# Building a nanobody against a Marinomonas N-acetyltransferase domain: what each mutation does at the interface

The most distinctive residue of this site is a glutamate on a target helix. The starting nanobody meets it with two CDR2 side chains, an arginine that forms a salt bridge and a threonine that forms a hydrogen bond. Around that charged spot the surface is largely greasy, with leucine and valine on the helices and two phenylalanines on neighbouring strands.

The target is an N-acetyltransferase domain-containing protein from unclassified Marinomonas. Nothing here was tested at the bench: the structures and every effect on binding are a model's predictions.

Target sequence: MINDVQLRQASIQDAEQLLAWRNDELTRLSSHTQDLIEVAQHQVWLERSLKNTNRKLVIAVYQDEDIGSLRADYDRKKQAWELSWTLAPNYRGRGLAKEMVLVFANSIKDAICAEVKETNLASVRVAEYAGLTFTHQQHQVLFFSRSELCTSQD

Starting nanobody: EVQLVESGGGLVQAGDSLRLSCTASGRLSELSIRAWFRQAPGKEREFVSVIAWVTGRTDYADSVRGRFSISADSAKNTVYLQMNSLKPEDTAVYYCAVANRLISFGGVTEGQFDHWGQGTQVTVSS

Modelled complex:
């Protein structure tokens, strides 16, 4: 049951739910609404993201429900995919964030990394659960990474 | 302002077990890293074991891996070092240390730690 999280590719049909999830997260992290993303801005961003070969954008699915989104952006200097994630509001507090990030991280063989604000203890735990380890801190940002996975199969 | 008090040291025979405790007082970050170091006579202080307060992830020096175990009790703000199968070469003063931030576990060194206890003597006779 806990390993029932699956991933599917995002598409343009996900635009409304992706926008809603992201704006809910921004509202929850801030008491201001001036940082919310507008529909037109989001549409342009999503269209570009779906065409961008240096970006992976997927939807986590649990029990036939979309529970969140995950993104990986390739950083050429680090030679690693930088992960970010957003959990749907209705699925908070169930331990699903760590499961979806684990499944996503395991789907990427190349090196991965993540940046987590030092005050976001939940995401620190998620990053470590997904197999990333702390490397350094710069200002209020914690940096996590995982090396490329072994290609040998038994 | 941060104080660390070690306890549990003593004289034991080779093969025995011993448990050290380190209780912290004062304000520590939830991201803090707690560690045990030891210093044998005439030697430099060396890393023994480390635990991340926020996640419970641990690591050990190769010389103690499989014999020593570090753990934490959040309610008591205390870390423990369970030392099994003790050897005469484990004889040292054991120090509790805290870094008030996350640190990388690759190459843990004493310079990364901000707060130190007074130490507790462990003596293992052959």
């Amino acid at each position: 049951m806990i390993n029932d999280v699956q991933l599917r590719q995002a598409s343009i049909q996900d635009a409304e739910q992706l926008l809603a999830w992201r704006n809910d997260e921004l509202t929850r992290l801030s008491s201001h609404t001036q940082d919310l993303i507008e529909v037109a801005q989001h549409q342009v961003w999503l269209e570009r993201s779906l065409k961008n070969t240096n970006r992976k954008l997927v939807i986590a699915v649990y029990q036939d429900e979309d529970i969140g989104s995950l993104r990986a952006d390739y950083d050429r200097k680090k030679q690693a995919w930088e992960l970010s994630w957003t959990l749907a509001p209705n699925y908070r507090g169930r331990g699903l964030a760590k499961e979806m990030v684990l499944v996503f991280a395991n789907s990427i063989k190349d090196a991965i990394c993540a940046e987590v604000k030092e005050t976001n203890l939940a995401s620190v735990r998620v990053a470590e659960y997904a197999g990333l380890t702390f490397t350094h801190q710069q200002h209020q940002v914690l940096f996590f990474s995982r090396s490329e996975l072994c290609t040998s199969q038994d | 302002e941060v104080q660390l008090v070690e306890s549990g040291g003593g004289l034991v025979q080779a093969g025995d077990s011993l448990r050290l405790s380190c209780t912290a007082s004062g304000r520590l970050s939830e991201l803090s890293i707690r560690a045990w170091f030891r210093q044998a006579p005439g030697k430099e202080r060396e890393f023994v074991s480390v635990i991340a307060w926020v996640t419970g992830r641990t690591d050990y020096a190769d010389s103690v891996r499989g014999r020593f175990s570090i753990s934490a009790d959040s309610a008591k703000n205390t870390v423990y070092l369970q030392m099994n199968s003790l050897k005469p070469e484990d004889t040292a003063v054991y120090y509790c240390a805290v870094a008030n931030r996350l640190i990388s576990f690759g190459g843990v060194t004493e310079g990364q730690f901000d707060h130190w206890g007074q130490g507790t003597q462990v003596t293992v006779s052959s």

Numbers run sequentially along each chain as shown, not by an antibody scheme. The glutamate is the target's Glu128. In the starting nanobody, Arg57 and Thr55 hold it, while Val54 packs against the target's Val124 and Arg125 and bonds to Arg125 through its backbone. In CDR1, Glu30 and Leu31 cover the target's Leu121, and Leu31 also reaches Glu118. In CDR3, Leu102 sits on the target's Phe134 and Leu142.

Each step below starts from the working design, meaning the best one so far.

## Step 1: Leu31Ile + Ser104Tyr

Leu31 in CDR1 packs against the target's Glu118 and Leu121. Ser104 in CDR3 only grazes Phe134 and Thr135. This step changes both, to isoleucine and tyrosine.

Predicted affinity decreases sharply, and the working design stays as it is. The model can't place this variant reliably, so there are no new contacts to read. Tyrosine is far bulkier than serine and may not fit, but the two mutations came together and neither can be blamed alone.

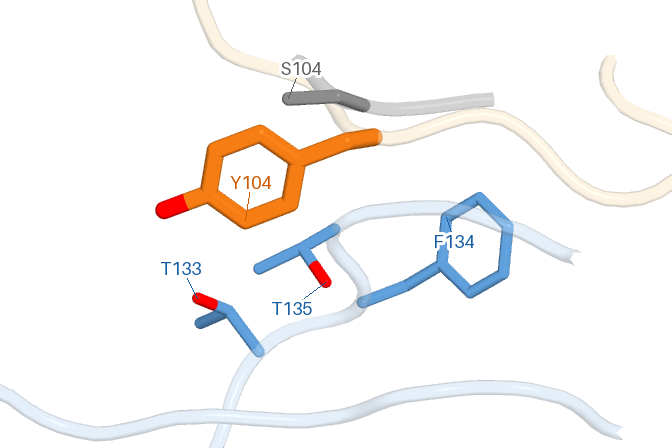
Ser104Tyr laid onto the earlier design's pose, near the target's Thr133, Phe134 and Thr135; old side chain gray, new one orange, target residues blue. Only one of the repeated predictions is pictured each time, with dashes for its possible hydrogen bonds; some don't hold up in repeat predictions, and the text doesn't count them.

## Step 2: Arg57Ser

Arg57 in CDR2 forms the salt bridge with the target's Glu128. Serine is short and uncharged.

The variant is predicted to bind much worse, so Arg57 stays. Again the pose is too uncertain to give contacts. The likely reason is the lost positive charge opposite an acidic residue.

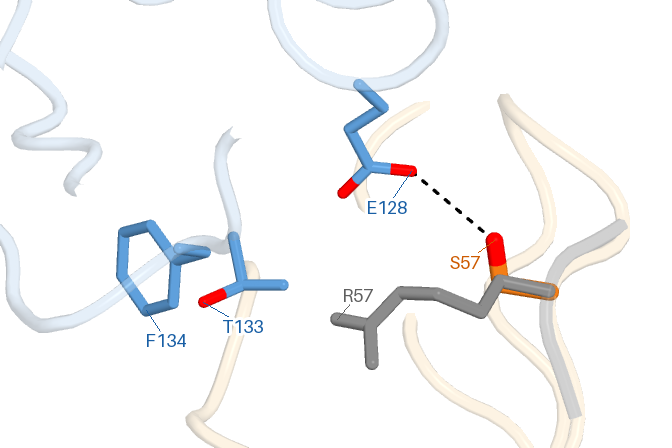
Arg57Ser, with the target's Glu128, Thr133 and Phe134.

## Step 3: Gly106Leu

Gly106 lies in CDR3 and has no lasting contact with the target. Leucine adds a sizeable greasy side chain there.

The model expects this neither to help nor to hurt noticeably, and the mutation isn't kept. Leu106 finds no lasting target contact either, which fits the flat result: added grease has little to offer if it touches nothing.

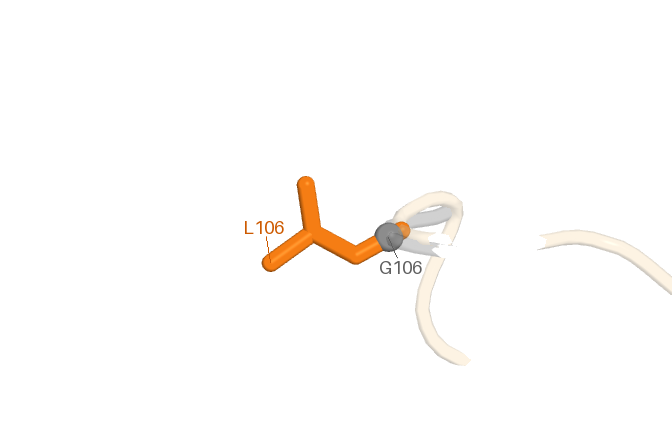
Gly106Leu in CDR3, with no target residue close enough to be drawn.

## Step 4: Leu102Met + Ser104Thr

Both mutations are in CDR3. Leu102 packs on the target's Phe134 and Leu142, and Ser104 brushes Phe134 and Thr135.

Predicted affinity increases, and both mutations enter the working design. Met102 keeps Phe134 and trades Leu142 for Phe144, while Thr104 now packs properly on Phe134 and Thr135. Methionine's long, flexible side chain probably suits a surface with two aromatic rings, though this step can't separate its contribution from threonine's.

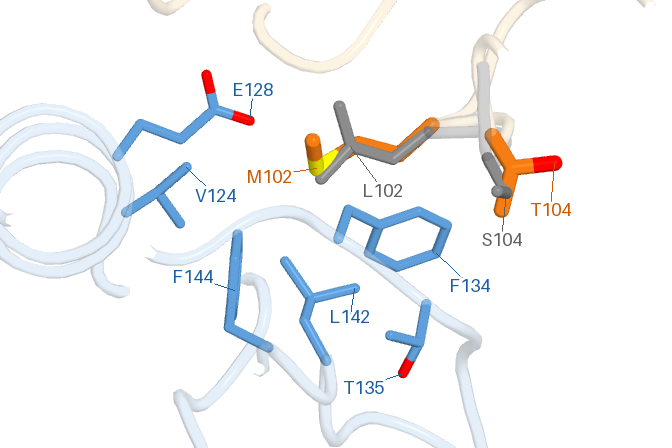
Leu102Met and Ser104Thr, with the target's Val124, Glu128, Phe134, Thr135, Leu142 and Phe144.

## Step 5: Arg57Ser

This is the Step 2 mutation in a new background. In the current working design, Arg57 is modelled with only light contact to the target's Glu128 and Thr133, so it looks less committed than before.

Even so, the swap is expected to hurt badly, and Arg57 stays. The model gives no dependable pose for the serine variant. Losing the positive charge near Glu128 remains the simplest explanation, even where the modelled contact is light.

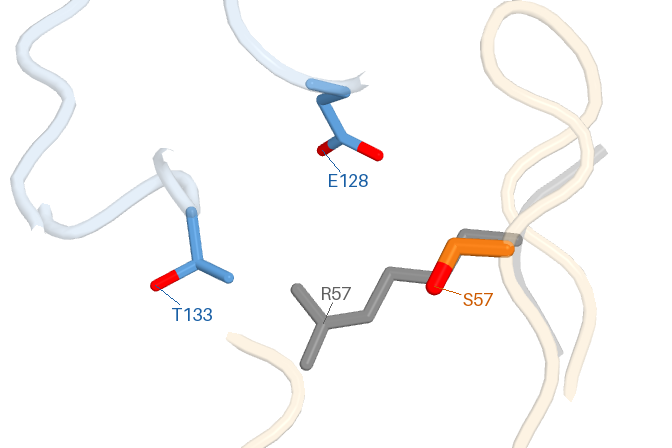
Arg57Ser laid onto the earlier design's pose, with the target's Glu128 and Thr133.

## Step 6: Ile33Thr

Ile33 is in CDR1 and has no lasting contact with the target. Threonine is similarly branched but more polar.

The variant is predicted to bind better, and Thr33 joins the working design. Thr33 itself still touches nothing on the target. The changes are elsewhere: Arg57 regains its packing and salt bridge with Glu128, and Met102 adds Val124, while Thr104 loses its packing on Phe134 and Thr135. The effect must be indirect, and the contacts don't show how it arises.

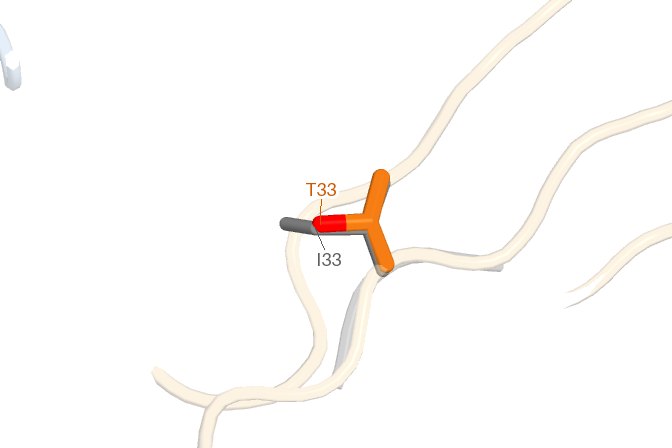
Ile33Thr in CDR1, with no target residue close enough to be drawn.

## Step 7: Leu31Met

Leu31 now packs on three target residues: Glu118, Leu121 and Leu142. Methionine is also greasy, but longer and unbranched.

Predicted affinity falls steeply, and Leu31 stays. Met31 holds on to Leu121 and Leu142 and picks up Val124, but gives up Glu118. The count of neighbours hardly explains so large a drop; the branched shape of leucine may simply fill this spot better.

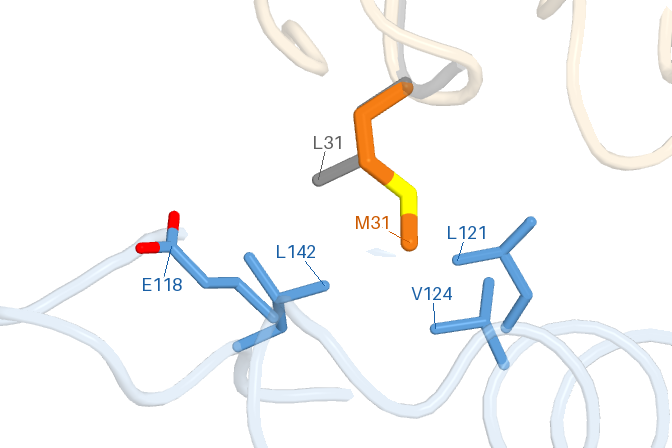
Leu31Met, with the target's Glu118, Leu121, Val124 and Leu142.

## Step 8: Ile103Val

Ile103 in CDR3 makes only slight contact with the target's Phe134. Valine is the same kind of side chain, one carbon smaller.

The prediction is essentially unchanged, and the working design keeps Ile103. Val103 touches Phe134 just as lightly, which suits so small a trim. In this model Arg57 shifts from Glu128 to Thr133 and loses its salt bridge, yet the overall prediction holds.

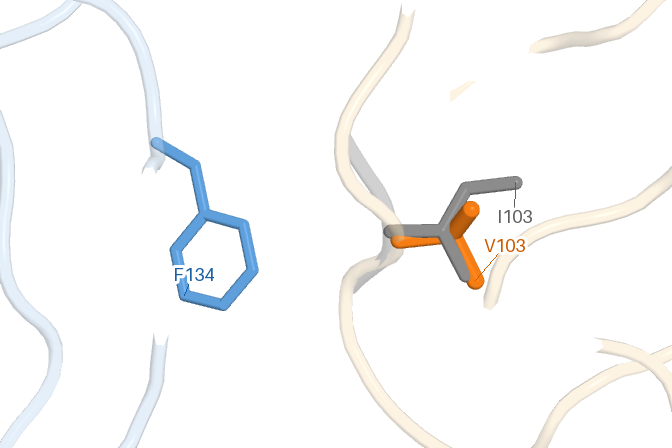
Ile103Val, with the target's Phe134.

## Step 9: Thr55His

Thr55 in CDR2 packs on the target's Val124, Arg125 and Glu128, and hydrogen-bonds to Glu128. Histidine is larger, with a ring that can also hydrogen-bond.

The swap is predicted to bind worse, so Thr55 remains. His55 keeps only its packing on Glu128, without the hydrogen bond, and neighbouring Val54 loses Leu121. The bigger ring probably fits less neatly among these residues.

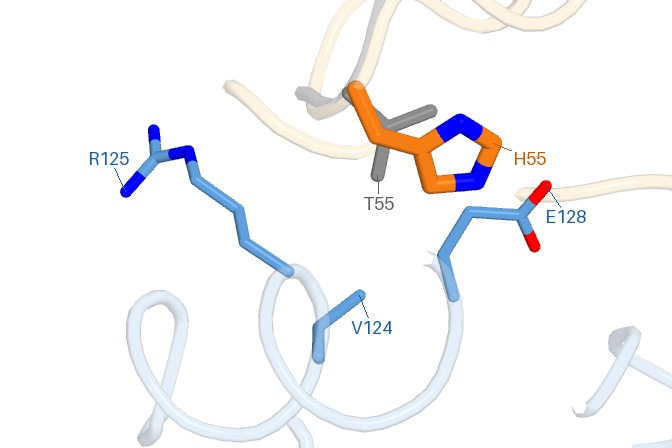
Thr55His, with the target's Val124, Arg125 and Glu128.

## Step 10: Arg57Asn

Arg57 packs on the target's Glu128 and forms a salt bridge with it. Asparagine is polar and can hydrogen-bond, but is shorter and carries no charge.

Predicted affinity decreases, and Arg57 stays. Asn57 does make a hydrogen bond to Glu128, so the partner isn't lost. A neutral hydrogen bond is probably a poor substitute for opposite charges.

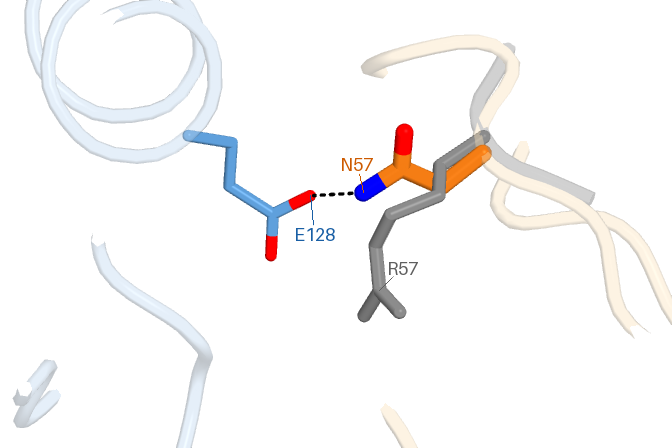
Arg57Asn, with the target's Glu128.

## Step 11: Thr104Ser

Thr104, which came in at Step 4, uses its side chain to hydrogen-bond to the backbone of the target's Thr135. Serine keeps the hydroxyl and drops a methyl, returning this position to its starting residue while Met102 and Thr33 stay.

The smaller side chain is predicted to bind better, and Ser104 enters the working design. It packs on Thr135, and the hydrogen bond is no longer listed. The contacts alone don't account for the gain.

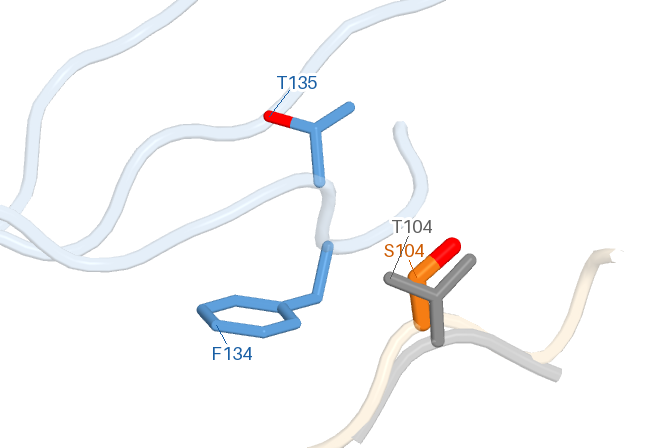
Thr104Ser, with the target's Phe134 and Thr135.

## Step 12: Arg57Tyr

In the present model Arg57 packs on the target's Thr133 rather than Glu128. Tyrosine offers a large aromatic ring and a hydroxyl, but no positive charge.

This is expected to hurt a great deal, and Arg57 stays. Tyr57 loses Thr133 and makes only faint contact with Glu128. As with serine and asparagine, the missing charge near an acidic residue is the likely common cause.

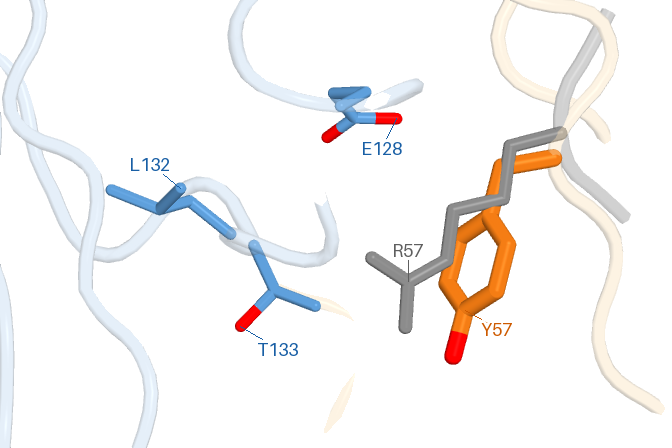
Arg57Tyr, with the target's Glu128, Leu132 and Thr133.

## Step 13: Val54Ser

Val54 in CDR2 packs on the target's Leu121 and Arg125, and its backbone hydrogen-bonds to Arg125. Serine is smaller and polar.

The model predicts much weaker binding, and Val54 is retained. Ser54 keeps the backbone bond but loses the side-chain packing on both residues. That suggests the backbone bond isn't enough without a greasy side chain beside Leu121.

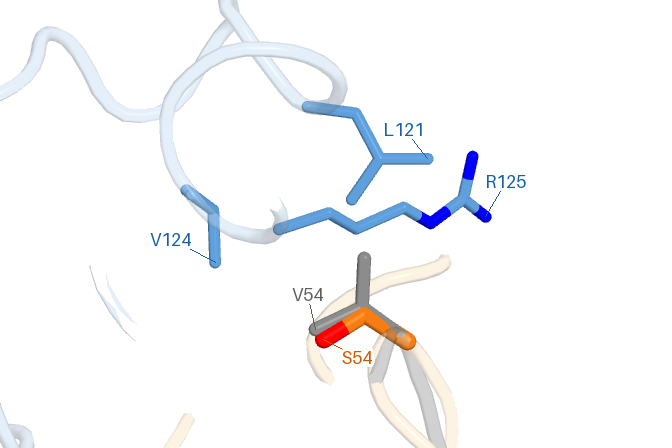
Val54Ser, with the target's Leu121, Val124 and Arg125.

## Step 14: Thr55Pro

Thr55 packs on the target's Arg125 and Glu128 and hydrogen-bonds to Glu128. Proline is compact but has no hydroxyl, and it stiffens the chain.

Predicted affinity drops heavily, so Thr55 stays. No trustworthy pose comes back. Proline's side chain cannot hydrogen-bond to Glu128, which is a plausible reason for at least part of the loss.

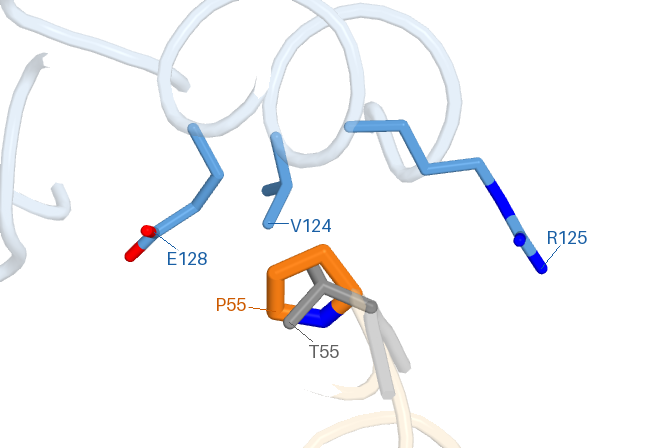
Thr55Pro, with the target's Val124, Arg125 and Glu128.

## Step 15: Val54Tyr

Val54 still covers the target's Leu121 and Arg125, with its backbone bond to Arg125. Tyrosine moves in the opposite direction from serine, being much larger and aromatic.

It too is predicted to bind far worse, and Val54 stays. Tyr54 keeps every contact valine had, but Leu31 loses Glu118 and Leu142. The extra bulk probably disturbs the neighbouring CDR1 contact.

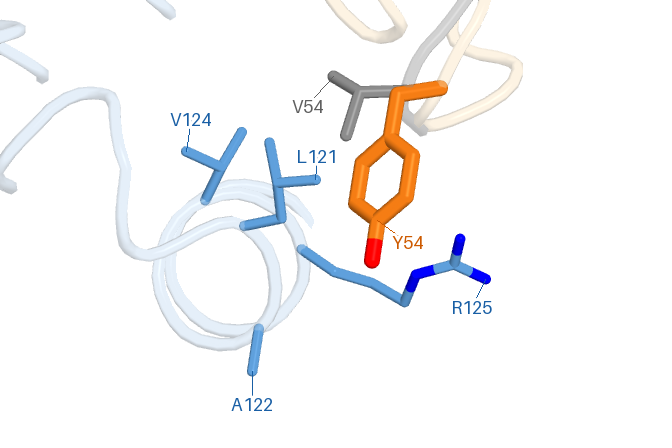
Val54Tyr, with the target's Leu121, Ala122, Val124 and Arg125.

## Step 16: Ser104Phe

Ser104 packs on the target's Thr135. Phenylalanine is large, aromatic and without a hydroxyl.

The variant is predicted to bind worse, and Ser104 stays. Phe104 still packs on Thr135, so the contacts don't explain the loss; the added bulk may be unwelcome here.

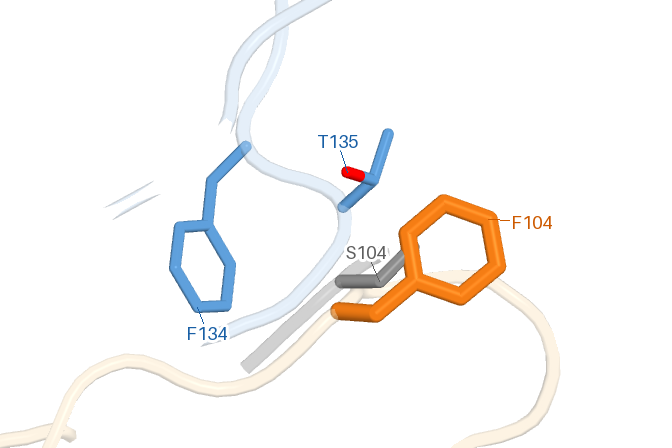
Ser104Phe, with the target's Phe134 and Thr135.

## The final design

The best design is the one from Step 11. It differs from the start by Ile33Thr and Leu102Met, with Ser104 back to its original identity. It is predicted to bind far better than the start, and its modelled interface is moderately confident.

Final nanobody: EVQLVESGGGLVQAGDSLRLSCTASGRLSELSTRAWFRQAPGKEREFVSVIAWVTGRTDYADSVRGRFSISADSAKNTVYLQMNSLKPEDTAVYYCAVANRMISFGGVTEGQFDHWGQGTQVTVSS

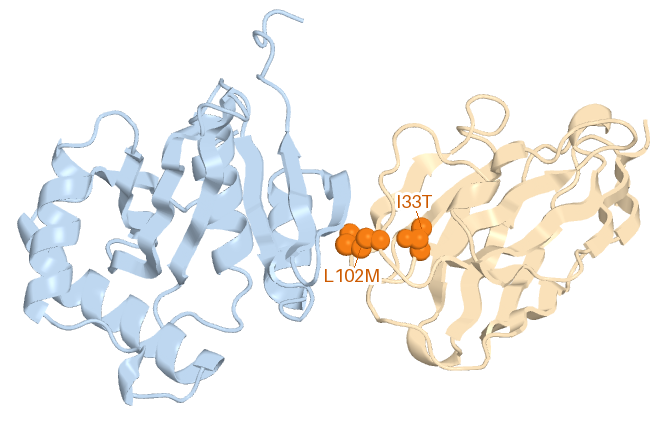
The whole final complex, target pale blue and nanobody pale orange, with the side chains that differ from the start as orange spheres.

## What this target wants from a binder

The predictions favor a positive charge at position 57, near the target's Glu128. Serine, asparagine and tyrosine all lose there, although the salt bridge itself comes and goes between models. Next to it, position 55 favors a small side chain that can hydrogen-bond to Glu128; histidine and proline both fare worse.

Position 54 calls for a mid-sized greasy side chain against Leu121 and Arg125, since serine is too little and tyrosine apparently too much. Position 31 favors leucine over methionine by a wide margin; isoleucine was tried only alongside another mutation, so its case is open.

In CDR3, methionine at 102 lies across Val124, Phe134 and Phe144 in the final model. It probably helps, but it was never tested apart from the change at 104. Position 104 favors a small serine: threonine and phenylalanine are each predicted to be worse in direct comparison, and tyrosine failed only in a pair.

Away from direct contact, threonine at 33 is predicted to help for reasons the contacts don't reveal, while changes at 103 and 106 hardly matter. The things to avoid are removing the charge at 57, and adding bulk at 54 or 104.